A phenylalanine sits in a loop of Leptin-B, just ahead of a helix bearing isoleucine, tyrosine and tryptophan side chains. This patch of the target, together with a second loop, faces a 66-residue minibinder with two helices. All structures and outcomes here are computed by a model, and none has been checked by experiment.

Target sequence: MYMPLALVYASFLTLPASTSPATKGNVIQIQVHNIVNLAQTTVAHIRKLRMQLLMAPPIEITTPPIKGLASFSHYLKHLDNELQSPDTDLLSQIQADVSSLDGKVQSLGLMMNCPFQPRPTAEVSRFLFPDIHHYWTIAKVENYLESLHLNRDKLKVC

Starting binder: DNVDESQLGPGELIMHRERQAFKRIVRRAIRVVRRALRAAIAAGDDEETAAHQAELDSLEELLAVL

Backbone model:
Amino acid sequence: MYMPLALVYASFLTLPASTSPATKGNVIQIQVHNIVNLAQTTVAHIRKLRMQLLMAPPIEITTPPIKGLASFSHYLKHLDNELQSPDTDLLSQIQADVSSLDGKVQSLGLMMNCPFQPRPTAEVSRFLFPDIHHYWTIAKVENYLESLHLNRDKLKVC
Amino acid sequence: DNVDESQLGPGELIMHRERQAFKRIVRRAIRVVRRALRAAIAAGDDEETAAHQAELDSLEELLAVL
Repeated sequence: MYMPLALVYASFLTLPASTSPATKGNVIQIQVHNIVNLAQTTVAHIRKLRMQLLMAPPIEITTPPIKGLASFSHYLKHLDNELQSPDTDLLSQIQADVSSLDGKVQSLGLMMNCPFQPRPTAEVSRFLFPDIHHYWTIAKVENYLESLHLNRDKLKVC
Repeated sequence: DNVDESQLGPGELIMHRERQAFKRIVRRAIRVVRRALRAAIAAGDDEETAAHQAELDSLEELLAVL
């Protein structure tokens, strides 16, 4: 009886990555995976919203390169600020997605001890045509987050 | 409007016409914002002047990429 149990325990002891020294690397990988998945979900929600609202077709825009977690966090906070305009209930799902993504990036940055820049100042904007501005912001979010899966490794460094 | 519509398939034509309709909306918004900007300047309202200038800059940049 002991030999079957010892064999099971020996198999358990040879399993990689379940011990304390590998835990931080595994958690970082899991958090990066979750961030990329949420970004892809956000892009899917944007595309669904565009179809439901018969919004203008997507436009090609240039967004900053993702150089690391700090640069990603900085531009993401800028986009999150743009989404926090008053009277924007139509974008509530996208606002929630980007806010959740910002929170996950912040938590990962704390875990990695990354020096983040201060959150960019939110400008109070009382645009006469906020819906046109929101179209532009959604296009920026879609383009930036669509590129994230190609930059997965960049999220593992500051 | 220098796209040759005779070269577009049905789906491409719909997208082109929607883009042109949206361009017209943006151009109208630009005219309204320019009028509001001139009024804010005349009133000496620096905060409204800055807000309308920021909106105008955004709309003109959008029109340029449509």

Each variant makes one replacement in the binder and is compared with the best design so far, initially the starting one.

What does p.Glu55Gln do? Glu55, in the binder's second helix, rests against target Phe127 and Leu128 and hydrogen-bonds to the backbone of Leu128 and Phe129.

Prediction: The variant is a much poorer predicted binder. Gln55 keeps only the Phe127 contact, and binder His52 leaves Leu128, although the first helix gains contact with target Ile132. Glutamine is about the size of glutamate, so the likely loss is the charged carboxylate, a strong acceptor for backbone NH groups.

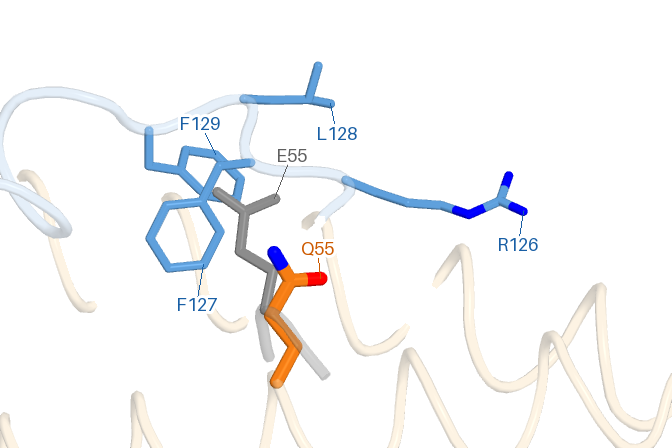
Close-up of p.Glu55Gln with target Arg126 to Phe129, showing the old side chain in gray, the new one in orange and target residues in blue. Only one of the repeated predictions is pictured each time, with dashes for its possible hydrogen bonds; a bond that most other predictions lack is treated as absent in the text.

How does p.Glu61Asp fare, shortening a second-helix side chain that lies against target Trp136?

Prediction: Predicted affinity is essentially unchanged, and Glu61 stays. Aspartate still reaches Trp136, which suggests that the extra methylene adds little.

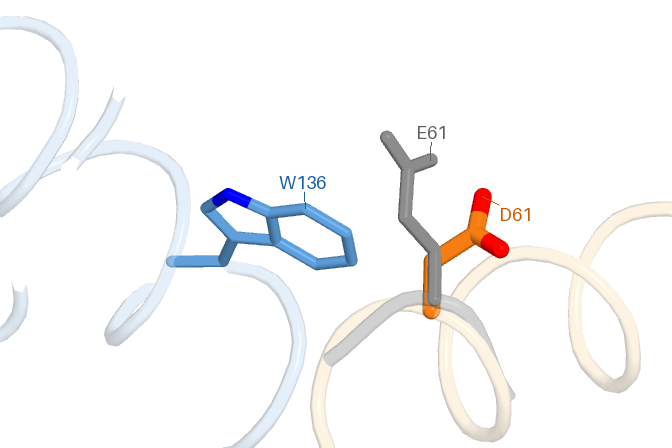
The p.Glu61Asp replacement beside target Trp136.

What follows from p.Glu55Pro, at the glutamate that bonds to the target backbone at Leu128 and Phe129?

Prediction: Predicted binding is far weaker, and the model cannot place the binder reliably. Proline has no side-chain group to accept those hydrogen bonds, and it probably disturbs the helix as well.

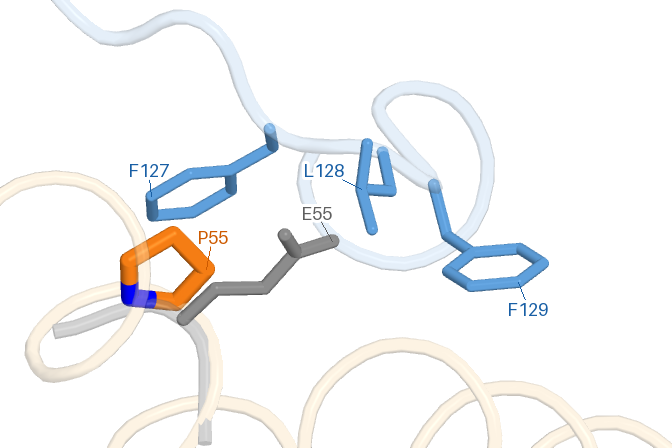
The p.Glu55Pro variant laid onto the earlier design's pose, with target Phe127, Leu128 and Phe129.

And p.Glu55Leu, which puts a hydrophobic side chain where glutamate meets target Phe127 and Leu128?

Prediction: Predicted affinity decreases sharply, again without a trustworthy pose. Leucine suits a helix and these nonpolar neighbors, so the result points to the missing hydrogen bonds.

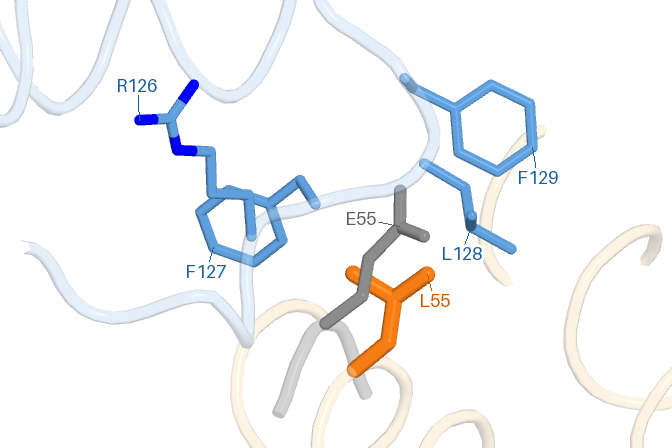
The p.Glu55Leu replacement with target Arg126 to Phe129.

What is the effect of p.Val26Trp? Val26, in the binder's first helix, only grazes target Ile132.

Prediction: This variant is far inferior by the score. Trp26 lies against Ile132 and Tyr135, but binder Phe22 loses Tyr135 and Met15 loses target Pro57. New contacts from binder Ala51 and Val65 do not compensate. The large ring appears to displace its neighbors from a surface they already cover.

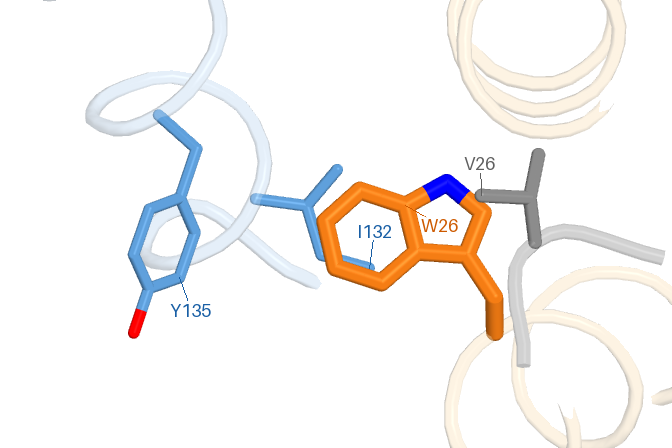
The p.Val26Trp replacement near target Ile132 and Tyr135.

What happens with p.Glu55Asp, which keeps the charge but shortens the side chain bonded to the target's Leu128 and Phe129 backbone?

Prediction: Predicted binding is weaker. Asp55 merely brushes target Arg126, the backbone bonds are gone, and binder His52 leaves Leu128. The first helix gains contact with Ile132, as it does in the glutamine variant. The carboxylate apparently needs glutamate's full length to reach the loop.

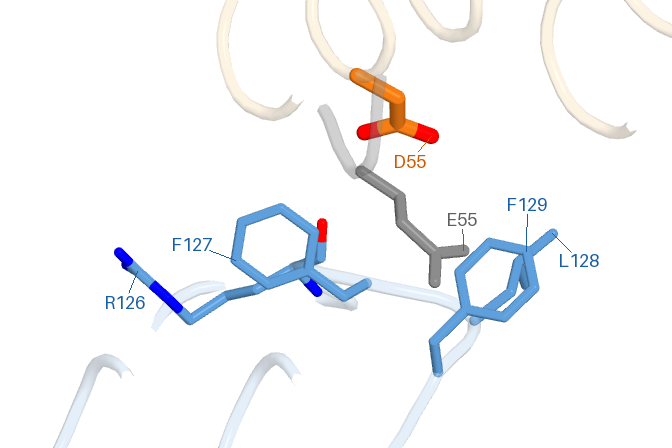
The p.Glu55Asp replacement with target Arg126 to Phe129.

How does p.Glu18Arg compare, reversing the charge of a first-helix residue that has no lasting contact with the target?

Prediction: Predicted affinity increases, and this becomes the best design so far. Arg18 lies along target Leu54 and Met55. Binder Phe22 and Ile25 also settle against Ile132, and Leu66 against Tyr135. Arginine's long side chain probably helps by reaching a loop that glutamate leaves unused.

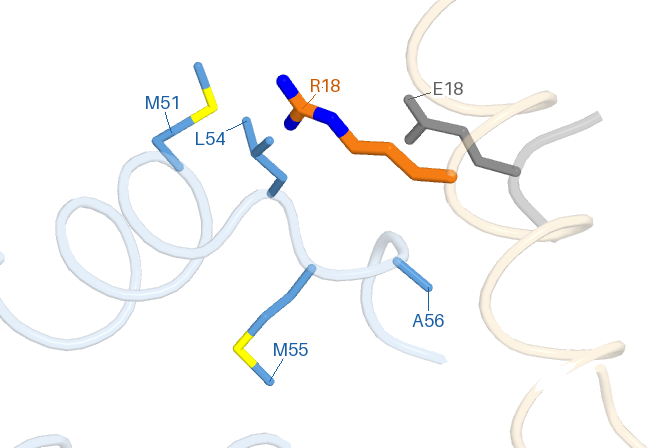
The p.Glu18Arg replacement with target Met51, Leu54, Met55 and Ala56.

What comes of p.Glu47Asp? In the design carrying Arg18, Glu47 of the second helix forms a salt bridge with target Arg126.

Prediction: The two designs are about level by the score, so Glu47 remains. The shorter aspartate gives up the bridge and scarcely reaches Arg126. This ion pair seems to contribute little, as is common for those exposed to water.

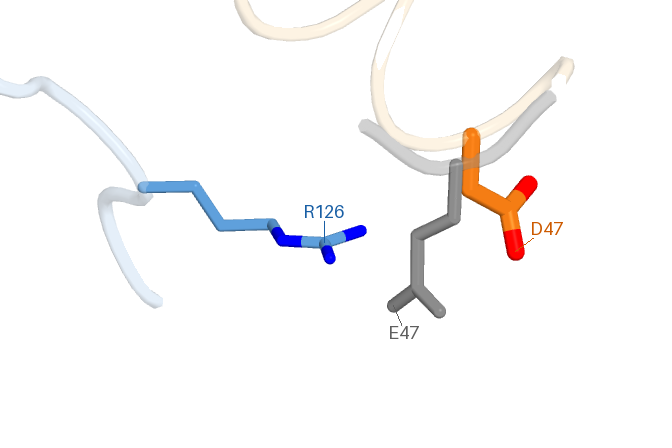
The p.Glu47Asp replacement beside target Arg126.

What does p.Ala54Arg do at a second-helix position that only skims target Phe127?

Prediction: The variant is a better predicted binder and is carried forward. Arg54 lies against target Glu123, forms a salt bridge with it and hydrogen-bonds to Ser125. Its length and positive tip plausibly suit this polar stretch of the loop.

Other contacts shift too. Binder Arg18 trades Leu54 for Pro57 and a hydrogen bond to the Met55 backbone, and Val65 meets target Ile61. Binder Ile25 and Leu66 slip away from Ile132 and Tyr135, respectively.

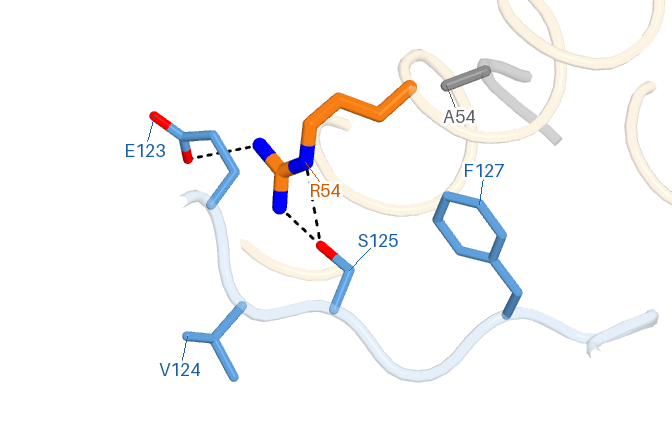
The p.Ala54Arg replacement with target Glu123, Val124, Ser125 and Phe127.

How does p.His52Leu fare, where the second-helix histidine leans on target Leu128?

Prediction: Predicted binding is about as strong as before, and His52 is retained. Leucine keeps the Leu128 contact, while binder Ser58 gains a hydrogen bond to Trp136 without evident benefit. Either side chain seems able to cover Leu128.

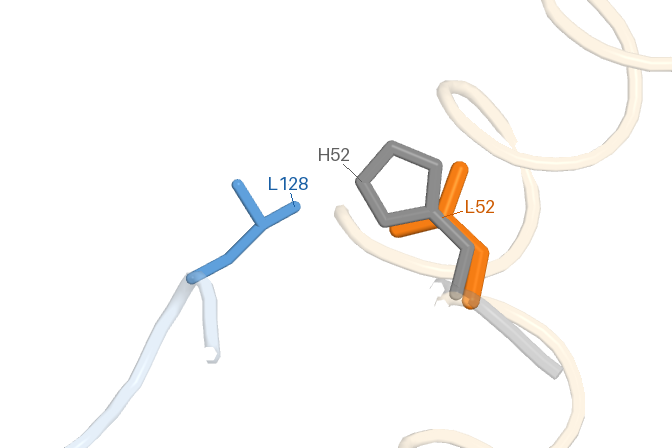
The p.His52Leu replacement beside target Leu128.

What about p.Glu55Lys, which puts a positive charge in place of the glutamate bonded to the target's Leu128 and Phe129 backbone?

Prediction: Predicted affinity decreases. Lys55 makes only glancing contact with Phe127, binder His52 loses Leu128, and Arg18 shifts from Pro57 and the Met55 backbone to Leu54. Lysine's ammonium group cannot accept hydrogen bonds, which fits the inference that this loop needs a carboxylate at glutamate's reach.

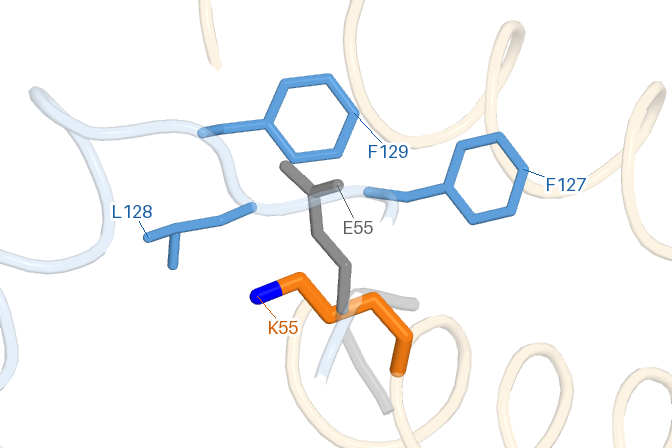
The p.Glu55Lys replacement with target Phe127, Leu128 and Phe129.

What is the result of p.Ile25Tyr? In the best design so far, Ile25 of the first helix has only a faint contact with target Ile132.

Prediction: Predicted binding is stronger, and Tyr25 joins Arg18 and Arg54 in the best design so far. The tyrosine nestles against target Phe129, Asp131 and Ile132 and hydrogen-bonds to Asp131. It likely suits this mixed surface by offering a ring to the hydrophobic residues and a hydroxyl to the aspartate.

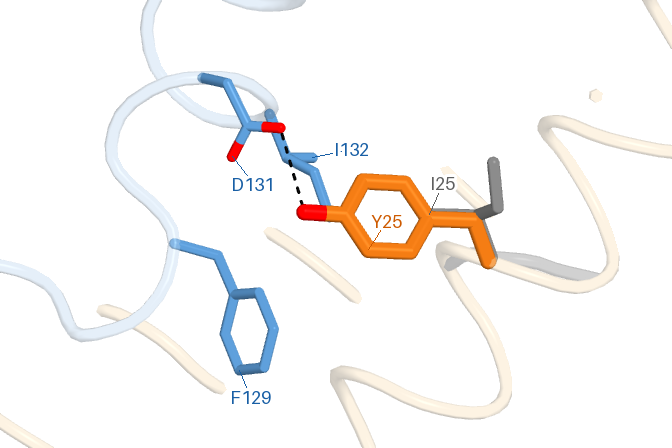
The p.Ile25Tyr replacement with target Phe129, Asp131 and Ile132.

With Tyr25 present, what does p.Arg54Ala do? It restores the starting residue in place of the arginine that engages target Glu123 and Ser125.

Prediction: The reversion is inferior by the score, so Arg54 stays. Ala54 has no persistent contact with the target, and binder Arg18 loses its bond to the Met55 backbone. The arginine's polar contacts appear to matter in this background too.

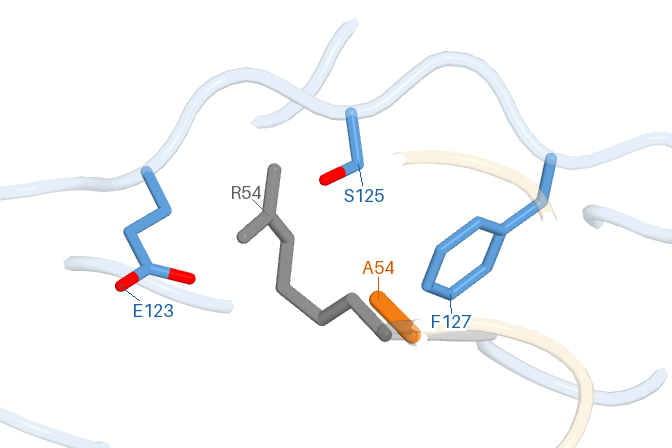
The p.Arg54Ala replacement with target Glu123, Ser125 and Phe127.

How does p.Met15Glu compare, placing an acid where the first-helix methionine rests on target Pro57?

Prediction: There is no appreciable change in predicted affinity, and Met15 is kept. Glu15 also rests on Pro57. The nonpolar stem of either side chain may be enough for this contact.

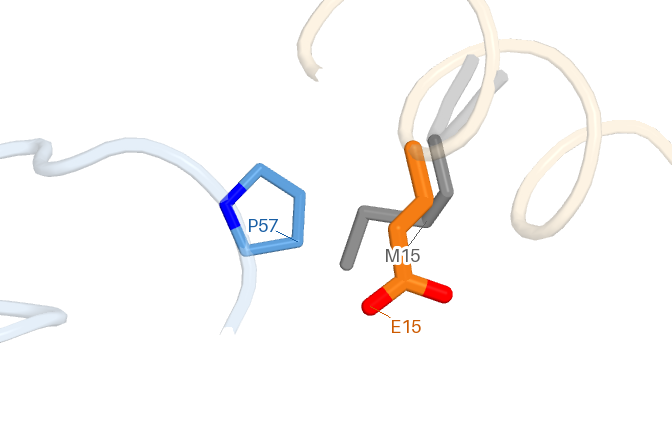
The p.Met15Glu replacement beside target Pro57.

What follows from p.Arg54Leu, a nonpolar substitute for the arginine bonded to target Glu123 and Ser125?

Prediction: This is a poorer predicted binder. Leu54 touches Glu123 and Phe127 but makes neither the salt bridge nor the hydrogen bond. Taken with the alanine result, this suggests that arginine's charged tip supplies something that bulk alone does not.

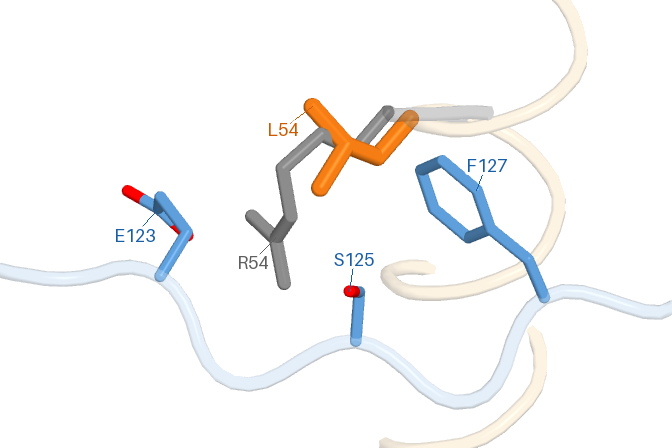
The p.Arg54Leu replacement with target Glu123, Ser125 and Phe127.

What does p.Leu66Trp do at the binder's C-terminus, where leucine now sits against target Ile59?

Prediction: Predicted binding is weaker. Trp66 still meets Ile59, and binder Arg19 now does so too. The contacts offer no clear explanation for the decline.

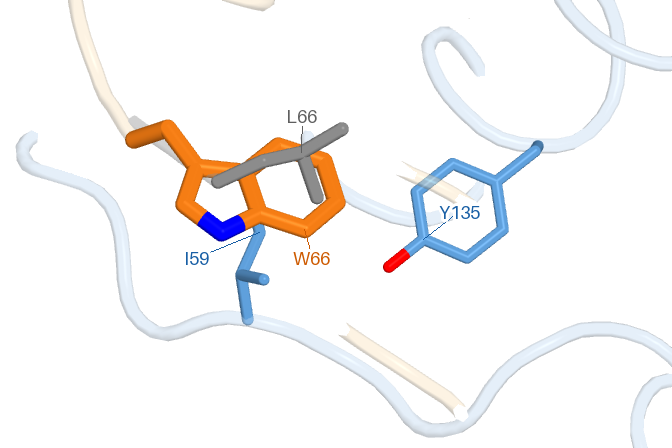
The p.Leu66Trp replacement with target Ile59 and Tyr135.

How does p.Glu61Asp fare in the design with Arg18, Tyr25 and Arg54, where Glu61 still lies against target Trp136?

Prediction: It is roughly even by the score, and Glu61 remains. This time aspartate hardly reaches Trp136, which suggests that the contact from this position is dispensable.

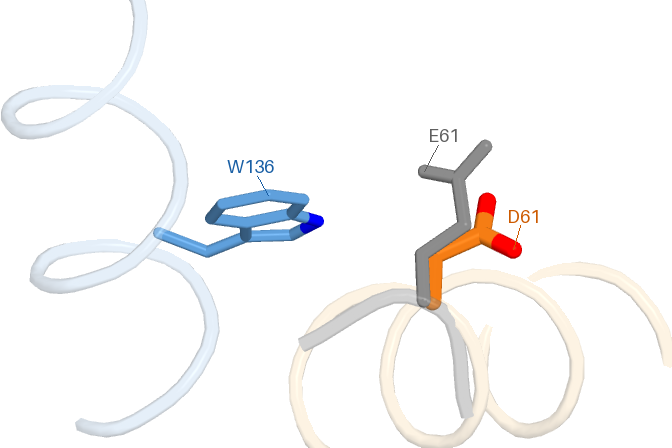
The p.Glu61Asp replacement next to target Trp136.

What is the effect of p.Ala29Val, adding a branch to the first-helix alanine that sits against target Phe129?

Prediction: Predicted affinity decreases greatly. Val29 touches both Phe129 and Ile132, but binder Tyr25 loses Phe129, and Arg18 gives up Pro57 and the Met55 backbone bond for Leu54. The added bulk probably keeps the helix from seating closely around the phenylalanine.

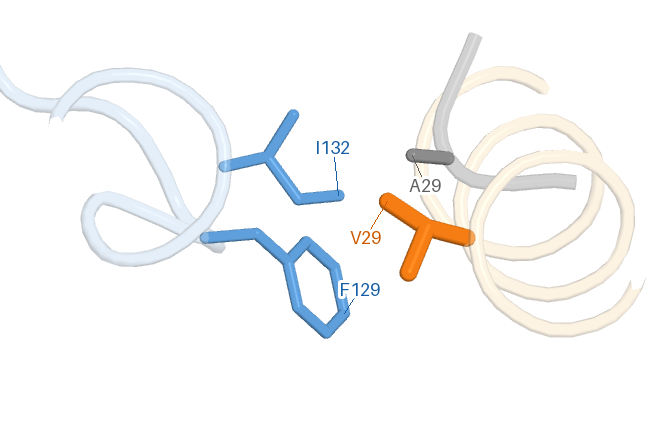
The p.Ala29Val replacement with target Phe129 and Ile132.

And p.Ala29Met, which offers target Phe129 a longer, flexible side chain in place of the alanine against it?

Prediction: Predicted binding is much weaker. Met29 keeps the Phe129 contact, but binder Arg18 again loses Pro57 and its backbone bond, and Phe22 shifts from target Ala56 to Pro57. Salt bridges from binder Glu47 and Glu48 to Arg126 do not make up for this. Since branched and flexible side chains both fare badly, limited room is the likely cause.

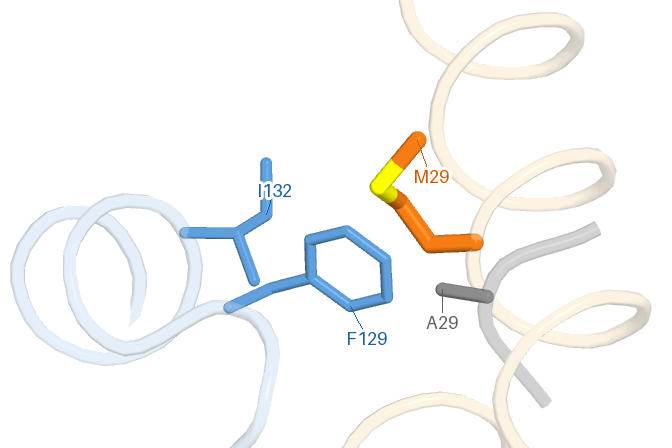
The p.Ala29Met replacement with target Phe129 and Ile132.

The best design overall carries p.Glu18Arg, p.Ile25Tyr and p.Ala54Arg. It is a far better predicted binder than the starting design, and its interface is modelled with confidence.

Final binder: DNVDESQLGPGELIMHRRRQAFKRYVRRAIRVVRRALRAAIAAGDDEETAAHQRELDSLEELLAVL

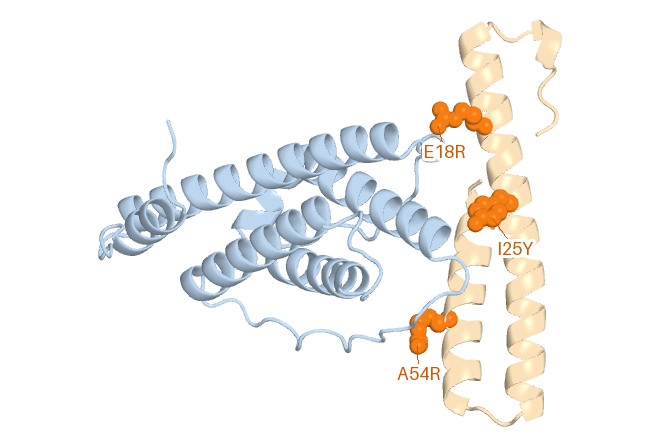
The whole final complex, with the target in pale blue, the binder in pale orange and the side chains that differ from the start as orange spheres.

What, then, does this target want from a binder?

The predictions favor a close fit to the target loop around Phe129. Binder Glu55 hydrogen-bonds to that loop's backbone and outperforms every alternative tried. Position 29 does best with small alanine, which meets Phe129 alongside Val32 and Val33. Binder Phe22, Val26, Leu59, Leu62 and Val65 cover target Ile132, Tyr135 and Trp136, though of these only Val26 is tested.

Around this core, the predictions favor long side chains with polar tips: tyrosine at binder position 25 for target Phe129, Asp131 and Ile132, arginine at 54 for Glu123 and Ser125, and arginine at 18 for the loop at Met55 and Pro57. Binder positions 15, 47, 52 and 61 tolerate the replacements tried.

The changes they disfavor are altering the charge or length of Glu55, enlarging Ala29, making position 54 nonpolar, and putting tryptophan at 26 or 66. An added contact tends not to improve predicted binding when it unsettles the fit of the residues around it.